# Fitting an antibody Fv to an archaeal ArsR-type protein

This site asks a binder to cover hydrophobic side chains while satisfying the charged and polar groups around them. Its helices present leucine, isoleucine and valine, while neighbouring loops add lysine, aspartate, glutamine and histidine. The target is an archaeal HTH ArsR-type domain-containing protein, and the binder is an antibody Fv.

Target sequence: MKKSVIDSYRKEIFLKKSILRKQVLDLLDKPKTATEIAKVLQKHRSAISRVLLDLEQAGYVECINPKDKSFRHYVKK

Starting design: VH: EVKLVESGPELKKPGETVKISCKASGFTFTSYSMNWVKQAPGKGLKWMGWIDAGTGEPTYADDFKGRFAFSLETSASTAYLQINNLKNEDTATYFCARRDDNNLGLYYWGQGTTLTVSS VL: DIVMTQAPATLSVTPGDRVSLSCRASQSISSLLYWYQQKSHESPRLLLKYASTRISGIPSRFSGSGSGSDFTLTINSVEPEDVGMYYCQNNGDSPLTFGGGTKLEIK

Structure prediction before any mutation:
Amino acid sequence: MKKSVIDSYRKEIFLKKSILRKQVLDLLDKPKTATEIAKVLQKHRSAISRVLLDLEQAGYVECINPKDKSFRHYVKK
Amino acid sequence: EVKLVESGPELKKPGETVKISCKASGFTFTSYSMNWVKQAPGKGLKWMGWIDAGTGEPTYADDFKGRFAFSLETSASTAYLQINNLKNEDTATYFCARRDDNNLGLYYWGQGTTLTVSS
Amino acid sequence: DIVMTQAPATLSVTPGDRVSLSCRASQSISSLLYWYQQKSHESPRLLLKYASTRISGIPSRFSGSGSGSDFTLTINSVEPEDVGMYYCQNNGDSPLTFGGGTKLEIK
């Protein structure tokens, strides 16, 4: 996805077709790390990290401490 | 039909070890995590943690980091709870439970394994 | 850890009564609150997801409300088979803590 941006209609179906994306987004009313999300959803941290990157690229979440490469916190926009 | 069948009742003495099994059927075992829940006699439910059946990686609630171990026998679609150095406070019913895919709730429950630890 | 506090500890009611069970989270969990019923000598049964949405097959007399940190389970007209324990569970932060439970019994 870093190579090509999904168009606006793809963003709409993007959340509709991924229960995991919706579940991650629902947890982010308050800032959380990938590790915290993974523990709640009972998923691998690596799977959560990929979902967070997808959500960030699609504009649904933001990293509030982008300079911290080891302990990033994400929150719903 | 999703089913979780736990091993039978256990009677143990302090200091012993117990291994409780939870045999799964009706779903792809390695696609889910197995949760464990403790209920002491006359008490409420206490979430113990979970194990990823695909990777074997366990996660424990703080009170269960130590004497408690989650494990798997993937070829038998079975999850295990082992309790080492048993104490009287380990007397409880232990449930295995699996989430539903769509709602995150613990929808599927084993029948519970009653453990009694008595001097 | 998020502490889930349920009240009252025991509800003694007459069939047909409308009852409300309280569940409070020590910090906001949005609507990520789940309700369970456990009858005597049985495994728990999931009743409600996301604070208010009934699981398929759960009678319509069960309803849920609330978000943030204050949640209520309502049984609009209690039936004798509703006797048992009721637990709320946090799904907003790990550990996924349960409340202490409310016992529902018939007078």

All structures and outcomes here are computed, so experiments might show something different. Binder residues carry the label VH or VL, and numbering is sequential along each chain.

At the start, VH S33, N35, W50 and R99 surround target Q42. VL reaches target D29, K30 and K32, as well as L27, K39 and V40. Each mutant is made from, and compared with, the incumbent, the best design so far.

## VH R99->Y

Suppose we introduce VH R99->Y. What happens to binding?

Prediction: Binding stays about the same, and the incumbent stands.

In CDR-H3, arginine hydrogen-bonds to the backbone of target V40 and L41 and rests against Q42. Tyrosine keeps the V40 bond and lies against L41 and Q42, suggesting that reach and a hydrogen-bond donor matter more than positive charge.

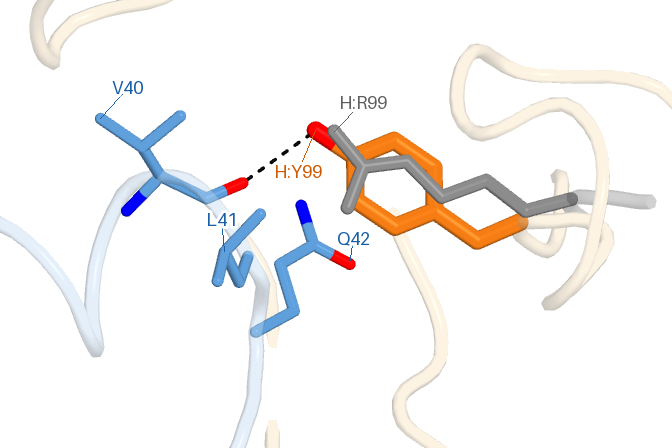
VH R99->Y, with the old side chain gray, the new one orange, and target V40, L41 and Q42 blue. The close-ups each come from a single predicted structure, whose polar contacts are dashed; the text follows the consensus of the predictions, so the two can differ.

## VL Y50->H

How does VL Y50->H stack up against the incumbent on binding?

Prediction: Behind it.

This CDR-L2 tyrosine has no lasting contact with the target, yet the mutant cannot be placed reliably. The contacts do not explain the loss.

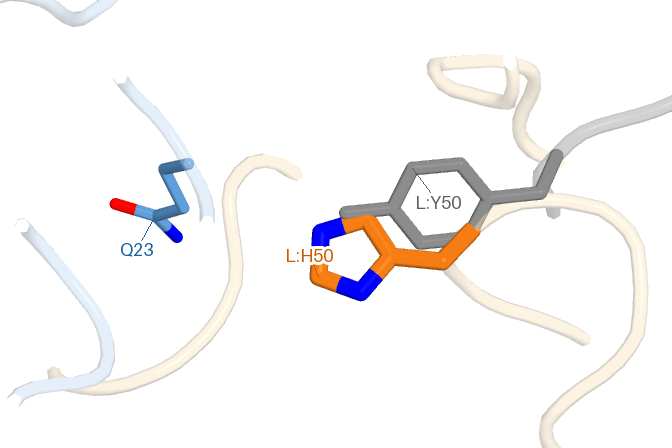
VL Y50->H, shown with target Q23.

## VH L104->F

Which direction does binding move with VH L104->F?

Prediction: Downward.

The CDR-H3 leucine sits against target Q23 and L41. With phenylalanine, the binding geometry is uncertain. The ring is also hydrophobic but may be too bulky for this space.

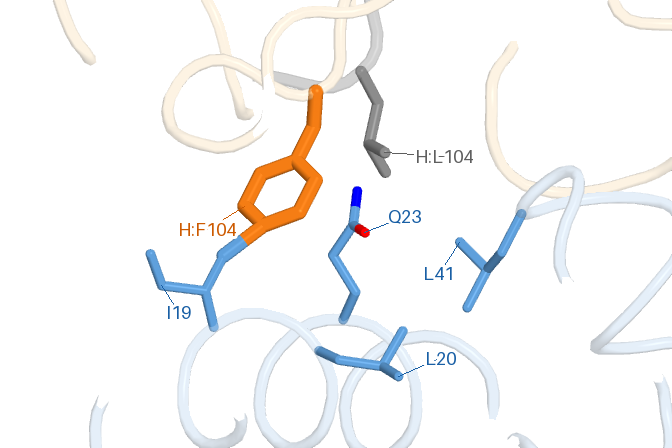
VH L104->F, with target I19, L20, Q23 and L41.

## VH L104->I

What happens to binding if we introduce VH L104->I?

Prediction: Binding decreases.

Isoleucine matches leucine in size but branches closer to the backbone, and again no dependable complex emerges. The fit against target Q23 and L41 seems to depend on shape as well as hydrophobicity.

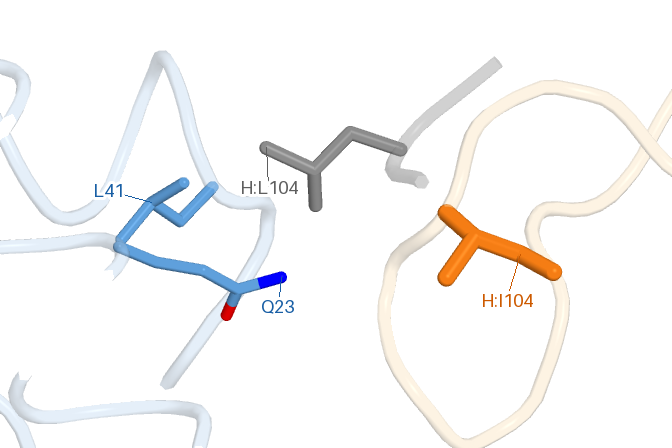
VH L104->I, with target Q23 and L41.

## VH R99->K / VH D101->E / VL D93->S

How does VH R99->K / VH D101->E / VL D93->S compare with the incumbent on binding?

Prediction: It falls behind.

Lysine lacks the branched donor group that VH R99 offers the target backbone, and serine cannot keep the salt bridge from VL D93 to target K32. VH D101 has no stable contact to lose. The mutant's placement is uncertain, and no single replacement can be blamed.

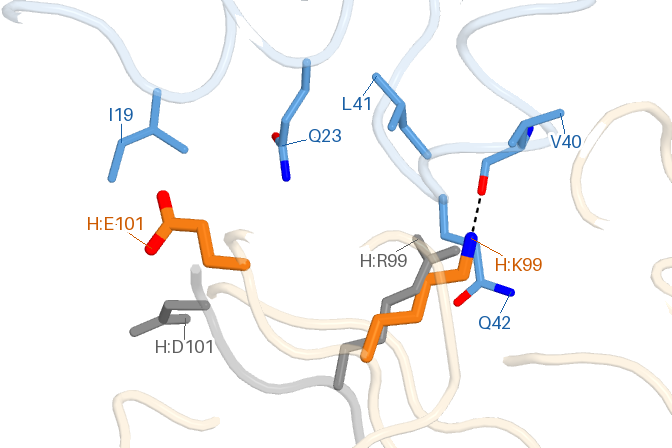
VH R99->K / VH D101->E, with target I19, Q23, V40, L41 and Q42.

## VH D101->L / VH N102->H / VL Y50->H

Which way does binding move with VH D101->L / VH N102->H / VL Y50->H?

Prediction: Upward. This mutant becomes the incumbent.

In CDR-H3, VH N102 only grazes target I19 and Q23, whereas histidine settles against I19. VH S33 also gains a hydrogen bond to target Q42. The other replaced positions make no consistent contact before or after.

A ring covering a hydrophobic side chain is a plausible benefit, but this mutant does not isolate it. All three replacements carry forward, including VL Y50->H, which is unfavorable alone in the starting design.

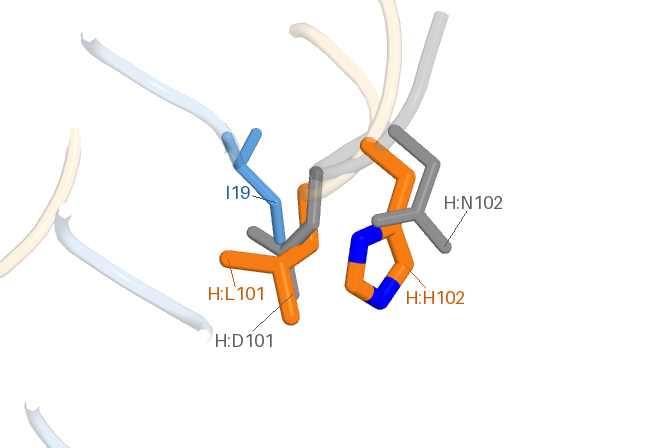
VH D101->L / VH N102->H, with target I19.

## VH W50->Y

Suppose we introduce VH W50->Y. What happens to binding?

Prediction: Binding increases, giving a new incumbent.

Both aromatic side chains lie against target Q42 from CDR-H2, and the gain comes despite losing the hydrogen bond from VH S33 to Q42. The smaller ring may fit better, though the contacts do not establish why.

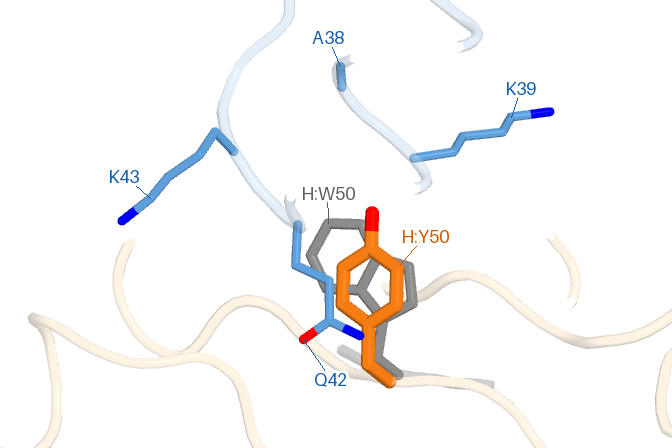
VH W50->Y, with target A38, K39, Q42 and K43.

## VH Y50->N / VL G92->F / VL D93->H

How does VH Y50->N / VL G92->F / VL D93->H stack up on binding?

Prediction: Far behind the incumbent.

In the incumbent's CDR-L3, the VL G92 backbone hydrogen-bonds to target K32, and VL D93 pairs with target K30 and K32. The mutant adds bulk there, removes the negative charge and takes the VH ring away from target Q42. It has no reliable placement, and any of these changes could contribute.

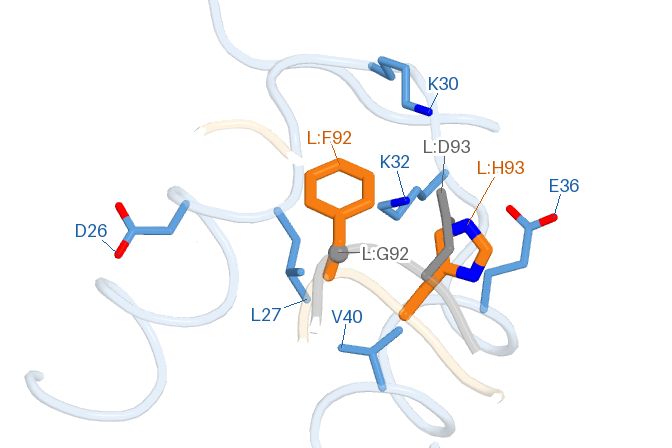
VL G92->F / VL D93->H laid onto the incumbent's pose, with target D26, L27, K30, K32, E36 and V40.

## VL S30->T

Which direction does binding move with VL S30->T?

Prediction: Downward.

This CDR-L1 serine hydrogen-bonds to target D29. Threonine still touches D29 but loses the bond, perhaps because its methyl group turns the hydroxyl away.

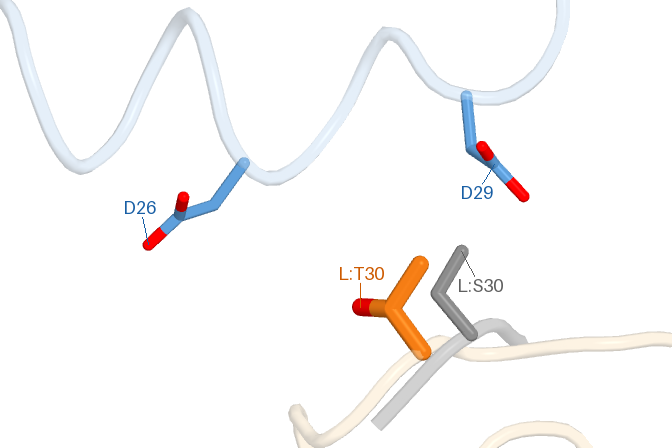
VL S30->T, with target D26 and D29.

## VH Y50->W / VH H102->N / VL D93->E

What happens to binding if we introduce VH Y50->W / VH H102->N / VL D93->E?

Prediction: Binding decreases sharply.

Both VH replacements restore starting residues. Tryptophan still meets target Q42, while asparagine only brushes target I19 and Q23. The VL glutamate keeps the salt bridges to target K30 and K32, and VH S33 regains its bond to Q42, so added hydrogen bonding is no guarantee of improvement. The reversions plausibly cause the loss, but a cost from the longer glutamate cannot be excluded.

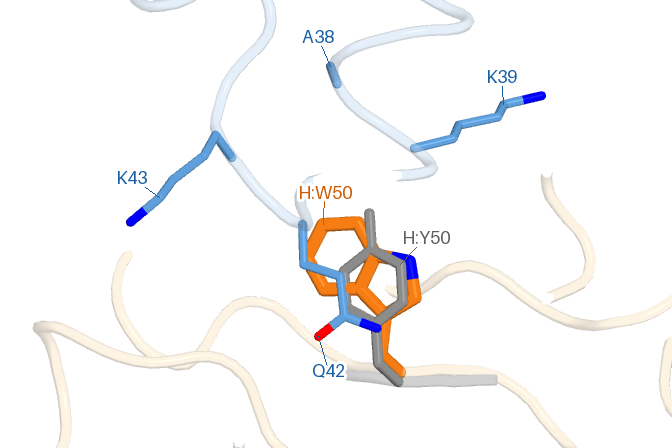
VH Y50->W, with target A38, K39, Q42 and K43.

## VH R99->T

How does VH R99->T compare with the incumbent on binding?

Prediction: Far behind it.

Arginine's contacts with target V40, L41 and Q42 disappear. Threonine has a hydroxyl, as the tolerated tyrosine does, but is probably too short to bring it to the target backbone.

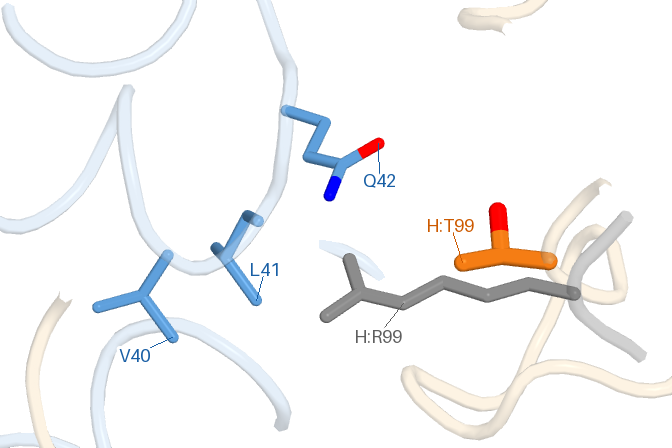
VH R99->T, with target V40, L41 and Q42.

## VH R99->Q / VL S28->Y / VL S94->D

Which way does binding move with VH R99->Q / VL S28->Y / VL S94->D?

Prediction: Steeply downward.

In the incumbent, the VL S28 backbone bonds to target K30, and VL S94 touches target K39. The mutant yields no trustworthy arrangement. Glutamine may fall short of the target backbone that VH R99 reaches, but its effect cannot be separated from the others.

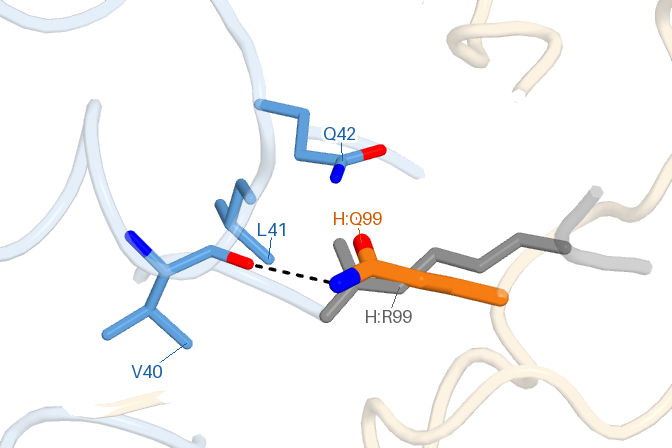
VH R99->Q, with target V40, L41 and Q42.

## VH Y50->L

Suppose we introduce VH Y50->L. What happens to binding?

Prediction: Binding decreases greatly.

Without the tyrosine against target Q42, the complex is poorly defined. Leucine is hydrophobic but lacks a flat face, which may be what suits the glutamine.

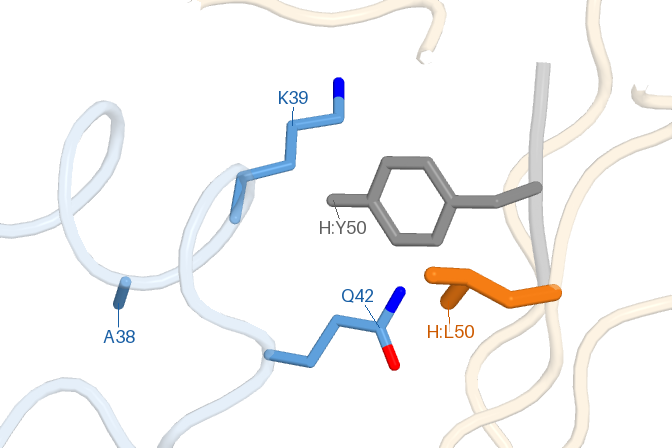
VH Y50->L, with target A38, K39 and Q42.

## VL L32->Q

How does VL L32->Q stack up against the incumbent on binding?

Prediction: Ahead of it, and this mutant takes its place.

The CDR-L1 leucine touches target D26 and L27, while glutamine keeps only the L27 contact. A polar amide may be more comfortable near the acidic D26, but no new hydrogen bond accounts for the gain.

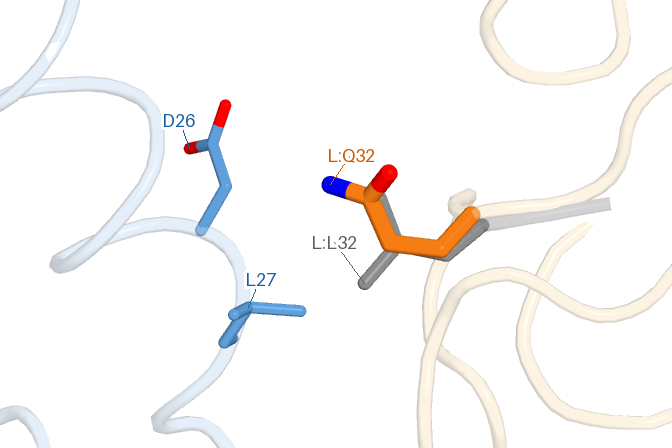
VL L32->Q, with target D26 and L27.

## VL S28->D

Which direction does binding move with VL S28->D?

Prediction: Downward.

Aspartate touches target K30 without forming a salt bridge, and this CDR-L1 position loses its backbone hydrogen bond to K30. VH T55 also loses contact with target H44. These losses apparently outweigh new packing of VL S30 against target D29 and a bond from VL Q32 to the target D26 backbone.

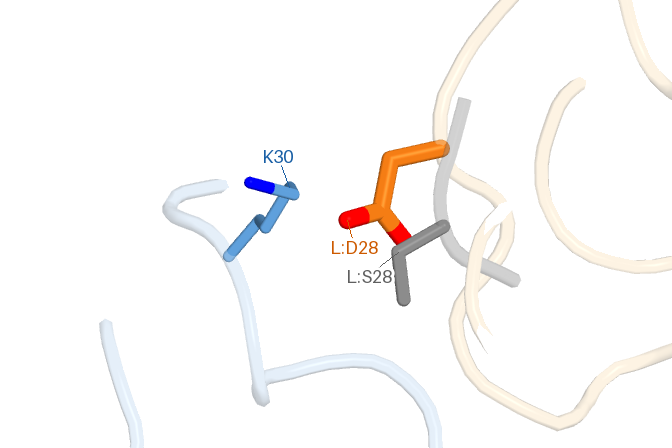
VL S28->D, with target K30.

## VH S33->R / VH T55->V / VH R99->K

What happens to binding if we introduce VH S33->R / VH T55->V / VH R99->K?

Prediction: Binding decreases sharply.

In the incumbent, VH S33 and R99 both touch target Q42, and VH T55 meets target H44. The mutant cannot be positioned with confidence. Crowding by the new CDR-H1 arginine and poorer backbone bonding by lysine are possible causes, neither tested alone.

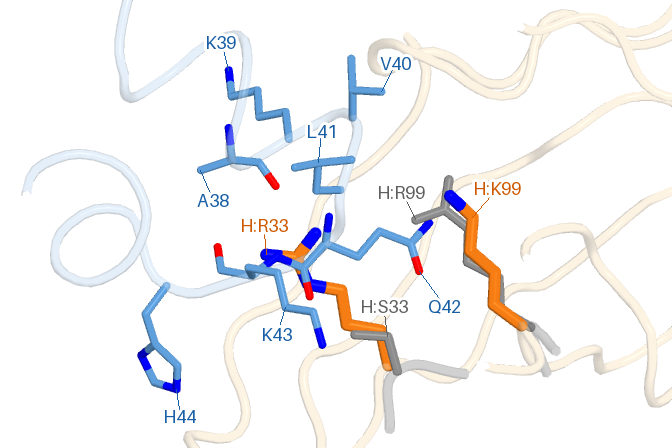
VH S33->R / VH R99->K laid onto the incumbent's pose, with target A38 through H44.

## VL S28->H

How does VL S28->H compare with the incumbent on binding?

Prediction: Roughly level, so serine stays.

Histidine preserves the backbone hydrogen bond to target K30. Set beside the aspartate result, this suggests that the side chain can vary provided that bond survives.

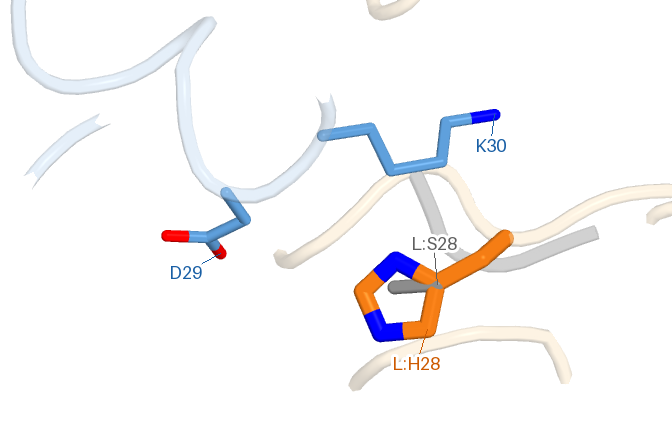
VL S28->H, with target D29 and K30.

## VH Y50->N

Which way does binding move with VH Y50->N alone?

Prediction: Far downward.

Asparagine still touches target Q42, and VL S30 gains packing against target D29. Merely keeping contact seems insufficient: as with leucine, the likely deficit is the missing aromatic surface.

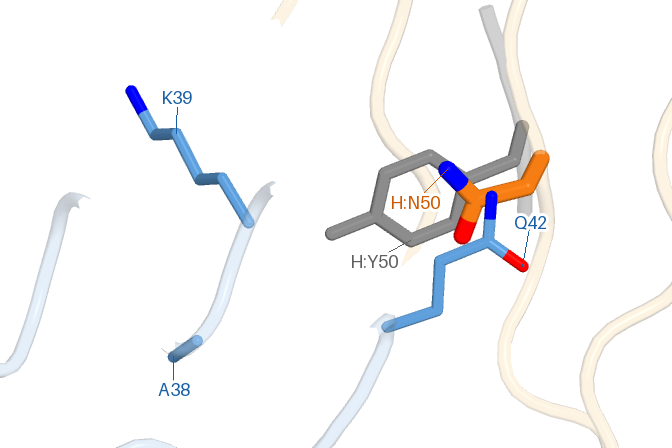
VH Y50->N, with target A38, K39 and Q42.

## VH W50->Y / VH D101->L / VH N102->H / VL L32->Q / VL Y50->H

The best design overall carries these replacements. It is predicted to bind far better than the start, with moderate confidence in the modelled interface.

Final design: VH: EVKLVESGPELKKPGETVKISCKASGFTFTSYSMNWVKQAPGKGLKWMGYIDAGTGEPTYADDFKGRFAFSLETSASTAYLQINNLKNEDTATYFCARRDLHNLGLYYWGQGTTLTVSS VL: DIVMTQAPATLSVTPGDRVSLSCRASQSISSQLYWYQQKSHESPRLLLKHASTRISGIPSRFSGSGSGSDFTLTINSVEPEDVGMYYCQNNGDSPLTFGGGTKLEIK

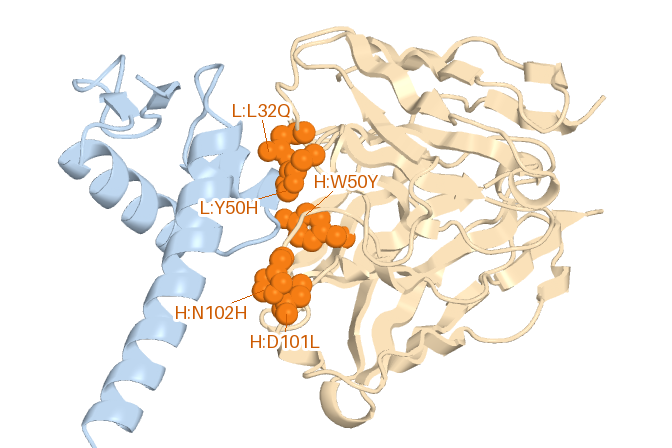
The final complex, with the target pale blue, the binder pale orange and the side chains that differ from the start as orange spheres.

## What this target wants from a binder

Around target Q42, the predictions favor an aromatic ring at VH 50, preferably tyrosine, and a long hydrogen-bond donor at VH 99, either arginine or tyrosine, that reaches the target V40 backbone. VH S33 and N35 complete this cluster.

On the helices, they favor leucine at VH 104 against target L41 and glutamine over leucine at VL 32 against target L27, while VL L96 covers target V40. Histidine at VH 102 against target I19 looks useful, though it is only tested alongside other replacements.

Along the charged loop, the favored designs keep VL S30 bonded to target D29, the VL S28 and G92 backbones bonded to target K30 and K32 respectively, and VL D93 paired with those lysines.

The predictions argue against leucine or asparagine at VH 50, a short side chain at VH 99, and aspartate at VL 28 despite the nearby target lysine. They also warn against assuming that similar residues are interchangeable: isoleucine or phenylalanine at VH 104 and threonine at VL 30 all lower predicted binding.